The binder covered a mostly helical surface on a DeoR family transcriptional regulator from Bacillota, where nonpolar side chains lay among charged ones, with loops at the border.

Target sequence: MTGFPVSSTAKVMYCRMLDAMLSKGQEDENGILFVCFPVTAIAAVLSRSSMTVKRSLNELETAGLIMRVRQGVGEPNRTYVLIPGKEDAALA

Starting minibinder, 73 residues: SRRRRQIRELRNLARALAAHEQGEFDPNDPIGRSALRLAFELAGLDVDQTPASDEQTFNIFFGALLEMGRRLN

Backbone model:
Amino acid sequence: MTGFPVSSTAKVMYCRMLDAMLSKGQEDENGILFVCFPVTAIAAVLSRSSMTVKRSLNELETAGLIMRVRQGVGEPNRTYVLIPGKEDAALA
Amino acid sequence: SRRRRQIRELRNLARALAAHEQGEFDPNDPIGRSALRLAFELAGLDVDQTPASDEQTFNIFFGALLEMGRRLN
């Protein structure tokens, strides 16, 4: 049962980001996994436009499936892939 | 360990789902077949007795992904 109002593209993107975080994610200062996954790289993996990728990222964030943290000018955003449920917002 | 096995299963589900959506899923690949069977089992379905369209299969994979992720806690 999928109660999340996100597109199929967003669902695939979530799966790709989750896999990337689990395989090669970095740990933040509190030991919580995150991934830096640029829009252009996501677009290439999904064979979708950058506009579609940006829209899907917003869908996922609004649905509570990811959290993005900006790191400043010239630095890539951190993306925390969240698993809905317990306190579970991020894998640690 | 149990946690490492669960993480591997979650990754296998995520990869299988993405491959399915991109038209690259191979049901004869042992890892892909195992992920498909796990996904149906988590949905309470028998993969051998439950015909499913591509859209239904995608939704079964996605539900399994979320359920397995919840269990990792």

The binder's first helix ran along target V12, C15, R16, D19, L22 and S23, while its third helix met target K11, Y14, L18 and P84. Each candidate carried one swap in the binder and was compared with the reference, the best design up to that point. All structures and outcomes were computed, and none was confirmed by experiment.

## Candidate 1: position 22

Swapping Q to Y at position 22 yielded a binder predicted to grip the target less firmly than the reference. In the first helix, Q22 had formed a hydrogen bond with target R16. The tyrosine variant could not be placed reliably, so loss of that bond was only a possible explanation.

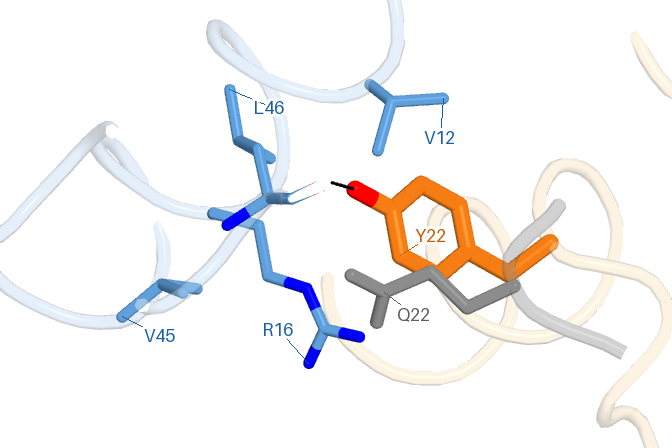
Q to Y at position 22, with the old side chain in gray, the new one in orange, and target V12, R16, V45 and L46 in blue. Throughout, dashed lines are the polar contacts of just the one model drawn; the text follows the consensus of the predictions, so the two can differ.

## Candidate 2: position 3

After R to I at position 3, the modelled complex was less stable. R3, early in the first helix, had only grazed target A92, and the variant had no dependable placement. The contacts did not explain the loss.

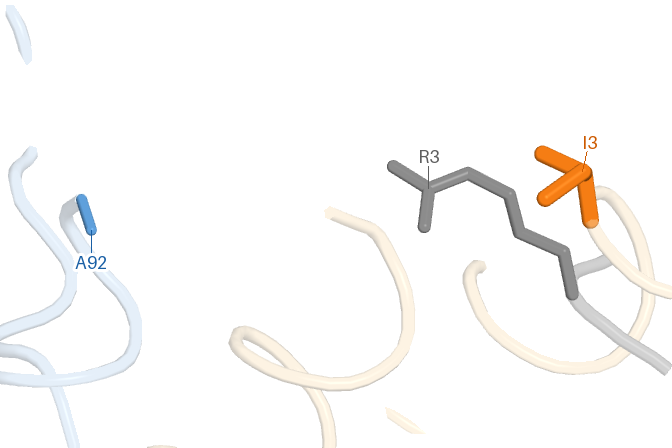
R to I at position 3, beside target A92.

## Candidate 3: position 73

N to Q at position 73 gave a predicted improvement in binding. The terminal asparagine had brushed target K86 and E87; the longer glutamine brushed I83 instead, and binder F62 gained contact with target M1. Such light contacts offered no firm explanation. This candidate became the reference.

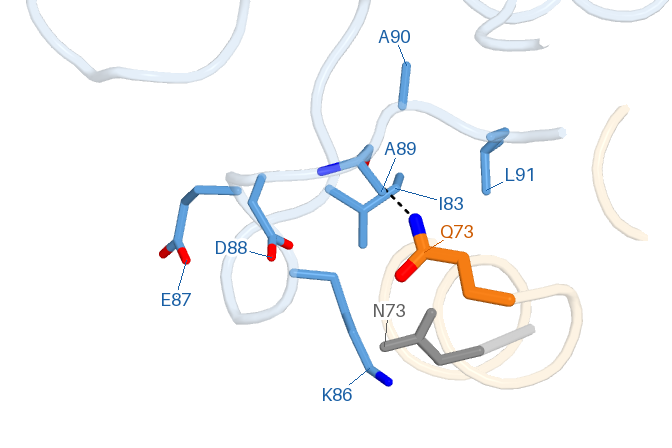
N to Q at position 73, near target I83, K86 and E87.

## Candidate 4: position 62

F to H at position 62 produced a binder expected to hold the target far less firmly. From the third helix, F62 had rested against target M1, F4 and Y14. The variant's position was uncertain, but the smaller, more polar histidine probably suited this nonpolar cluster poorly.

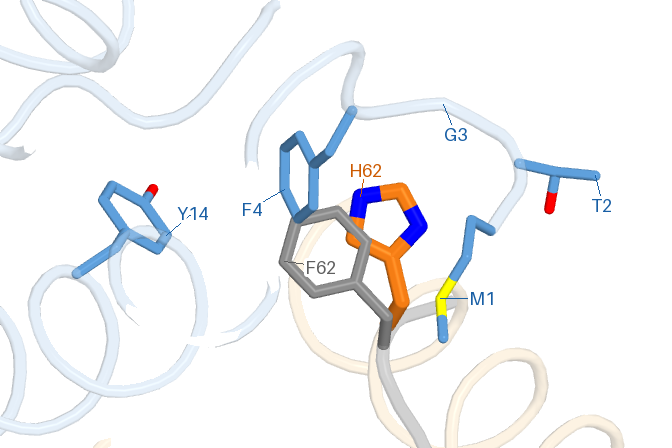
F to H at position 62, with target M1, F4 and Y14.

## Candidate 5: position 14

Following A to V at position 14, the complex was predicted to be much less stable. Binder A14, in the first helix, had sat against target C15. No trustworthy arrangement emerged with valine, whose two extra methyl groups may have kept the helices from approaching closely.

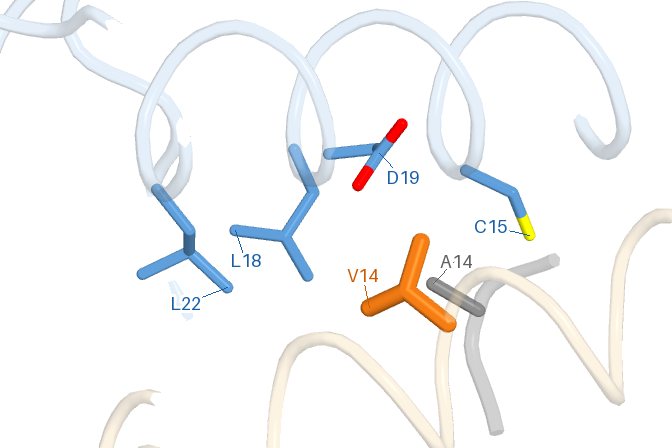
A to V at position 14, facing target C15, L18, D19 and L22.

## Candidate 6: position 22

Q to R at position 22 made for a far poorer predicted binder. Glutamine had touched target V12 and hydrogen bonded to R16, whereas the variant found no reliable fit. Like tyrosine, arginine may have been too bulky here, and repulsion from target R16 could have added to the cost.

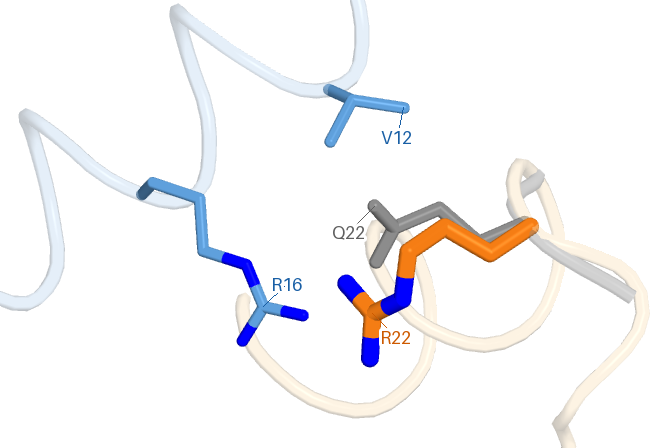
Q to R at position 22, overlaid on the earlier design's pose, with target V12 and R16.

## Candidate 7: position 70

With R to V at position 70, the binder's computed grip weakened. Both side chains leaned on target K86 from the end of the third helix, so the contacts left the difference unexplained. Valine's low preference for helices may have contributed.

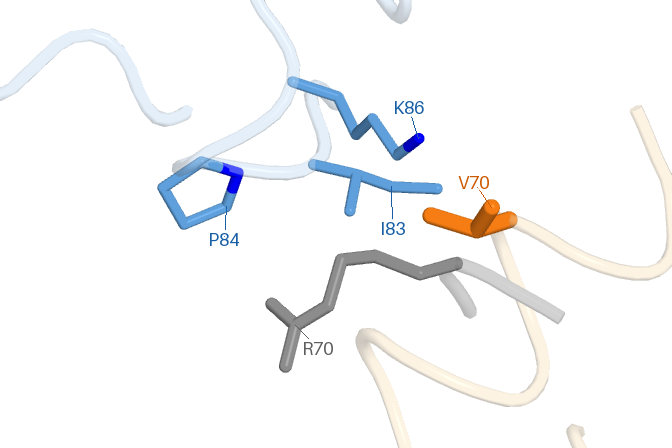
R to V at position 70, near target I83, P84 and K86.

## Candidate 8: position 65

After L to V at position 65, the modelled complex was far more stable. This third-helix position exchanged target L18 for C15 as its partner, and the binder shifted. Binder L10, R11 and L17 gained packing against target L18, D19 and V12, respectively. Meanwhile, binder Q22 lost its contact with target V12 and its hydrogen bond to R16, and binder F62 left target M1.

The shorter side chain plausibly let the first helix settle more favorably against the target, outweighing those losses. This candidate became the reference.

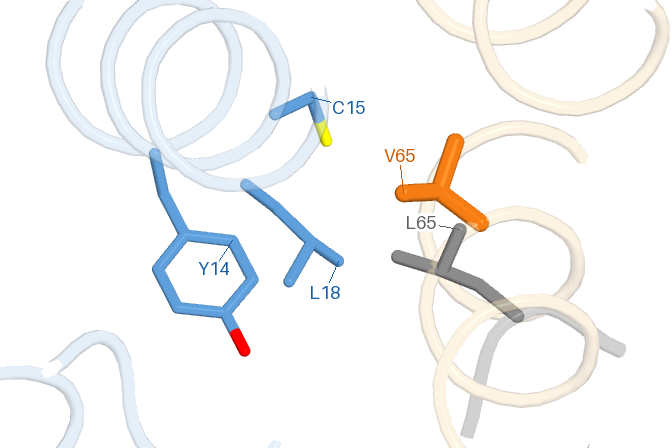
L to V at position 65, with target Y14, C15 and L18.

## Candidate 9: position 66

L to Y at position 66 was predicted to make a much poorer binder. Leucine had met target Y14 and P84 from the third helix; tyrosine kept P84 but traded Y14 for M1 and F4. Binder R70 lost both its contact with target I83 and its hydrogen bond to the P84 backbone, and binder R11 lost packing against target D19.

New hydrogen bonds from binder Q22 to target R16 and the V45 backbone did not compensate, nor did contact between binder Q73 and target K86. The larger ring may have disturbed the fit beside the target loop.

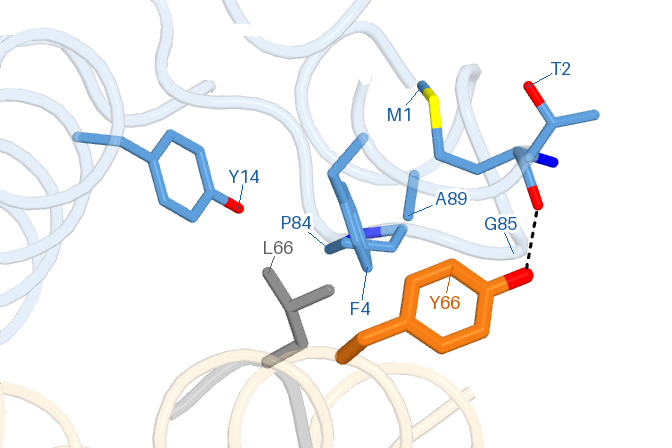
L to Y at position 66, among target M1, F4, Y14 and P84.

## Candidate 10: position 18

Swapping A to V at position 18 yielded a binder predicted to grip more firmly. Alanine had scarcely reached target V12, whereas valine lay against both V12 and R16, apparently filling spare room beside the first helix. Binder I7 also gained target L22, although binder R11 and F62 lost packing against target D19 and C15, respectively. This candidate became the reference.

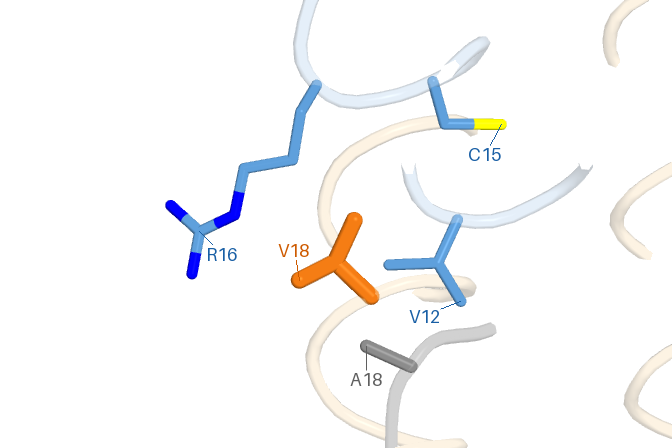
A to V at position 18, with target V12, C15 and R16.

## Candidate 11: position 34

Following S to E at position 34, the computed complex was about equally stable. Neither residue made lasting contact with the target from the second helix, which probably explained why the added charge mattered little. The reference was retained.

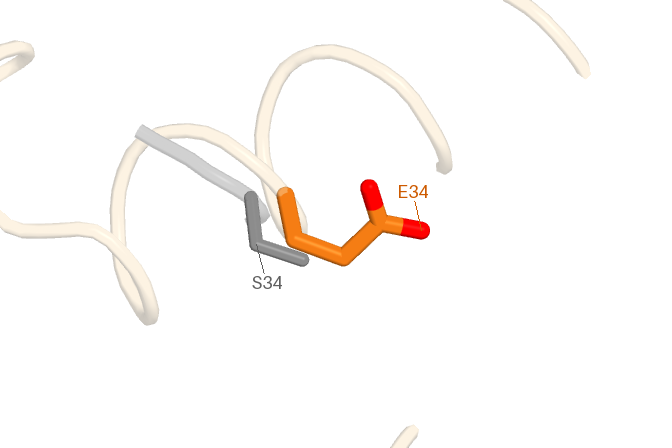
S to E at position 34, with no target residue close enough to be drawn.

## Candidate 12: position 63

G to S at position 63 left predicted binding on par with the reference. Although it lay in the third helix, this position did not consistently engage the target with either residue. The swap was not carried forward.

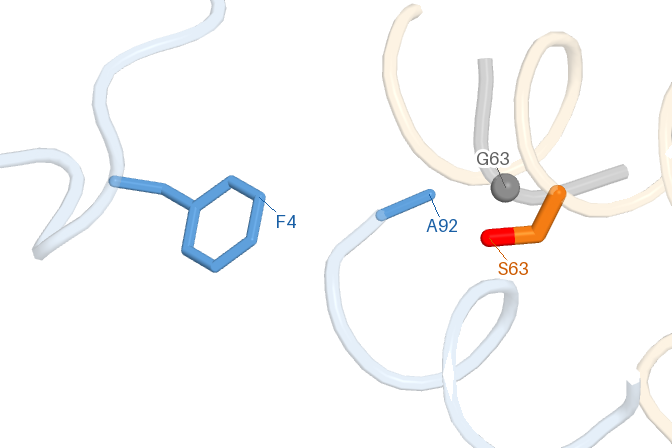
G to S at position 63, with target F4 and A92.

## Candidate 13: position 7

I to V at position 7 gave a binder expected to hold about as firmly as the reference. Both side chains reached target L22 from the first helix, suggesting that isoleucine's extra carbon was dispensable. The reference kept isoleucine.

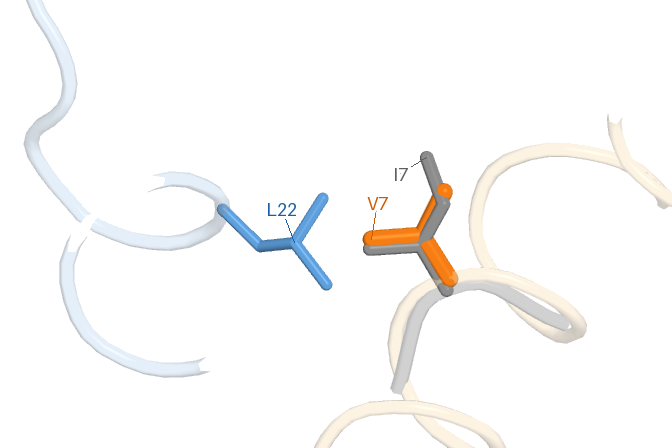
I to V at position 7, beside target L22.

## Candidate 14: position 17

After L to Y at position 17, the modelled complex was far less stable. Leucine, in the first helix, had covered target V12 and C15. Tyrosine kept both and added K11, while binder F62 regained target C15. However, binder F58 lost its contacts with target S8, K11 and V12, suggesting that the new ring had crowded out a useful neighbor.

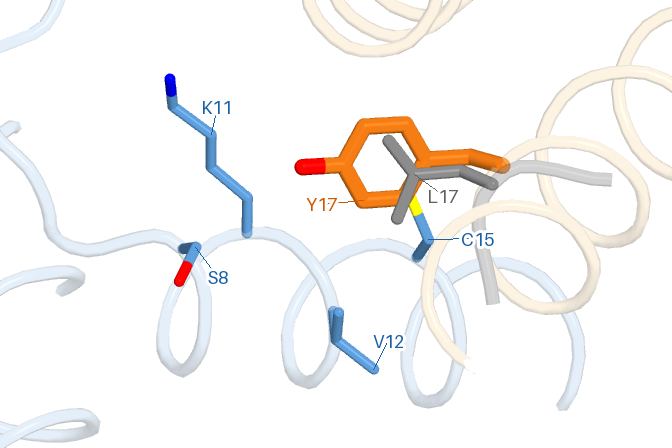
L to Y at position 17, with target S8, K11, V12 and C15.

## Candidate 15: position 17

L to D at position 17 made a much poorer predicted binder. Aspartate kept target C15 but lost V12, and the binder moved. Its I7 and R15 lost packing against target L22 and D19, respectively, although its F62 regained target C15. A short, charged side chain was probably ill suited to the nonpolar patch that leucine had covered.

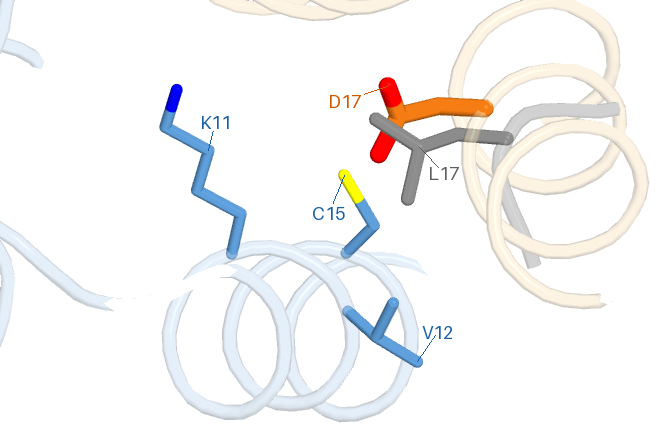
L to D at position 17, with target K11, V12 and C15.

## Candidate 16: position 70

With R to K at position 70, the predicted grip was about as firm as before. Lysine preserved arginine's contact with target I83. Taken with the valine result, this suggested that a long, flexible, positive side chain suited the position. The reference kept arginine.

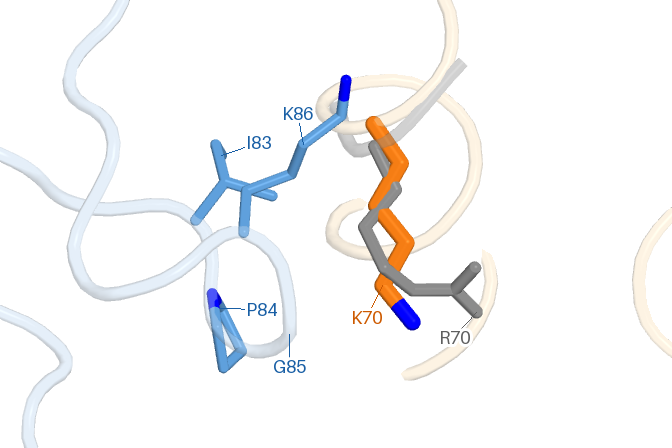
R to K at position 70, near target I83, P84, G85 and K86.

## The resulting design

The best design was candidate 10, which combined N to Q at position 73, L to V at position 65 and A to V at position 18. It was predicted to bind far better than the start, with a confidently modelled interface.

Final sequence: SRRRRQIRELRNLARALVAHEQGEFDPNDPIGRSALRLAFELAGLDVDQTPASDEQTFNIFFGAVLEMGRRLQ

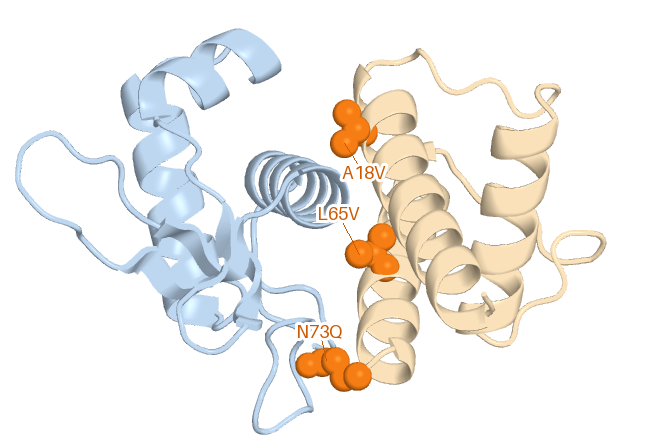
The final complex, with the target in pale blue, the binder in pale orange, and side chains that differ from the start as orange spheres.

The predictions favored a closely fitted nonpolar face built from two binder helices. In the first, I7 and L10 covered target L22, with L10 also reaching target L18, while binder A14, L17 and V18 gathered around target V12, C15 and R16. In the third, F58 met target S8, K11 and V12, and binder F62, V65 and L66 together covered target F4, K11, Y14 and C15. Polar residues completed the interface: binder R11 and R15 formed salt bridges with target D19, binder E21 paired with target R48, and binder N59 hydrogen bonded to target K11.

Side-chain size had to suit each binder position. The predictions preferred alanine at 14, leucine at 17 and 66, valine at 18 and 65, and phenylalanine at 62, and accepted isoleucine or valine at 7. Beside target I83, they favored arginine or lysine at 70 and glutamine at 73. They disfavored extra bulk at 14, 17, 22 and 66, a negative charge at 17, a polar ring at 62, and branched nonpolar replacements for the arginines at 3 and 70.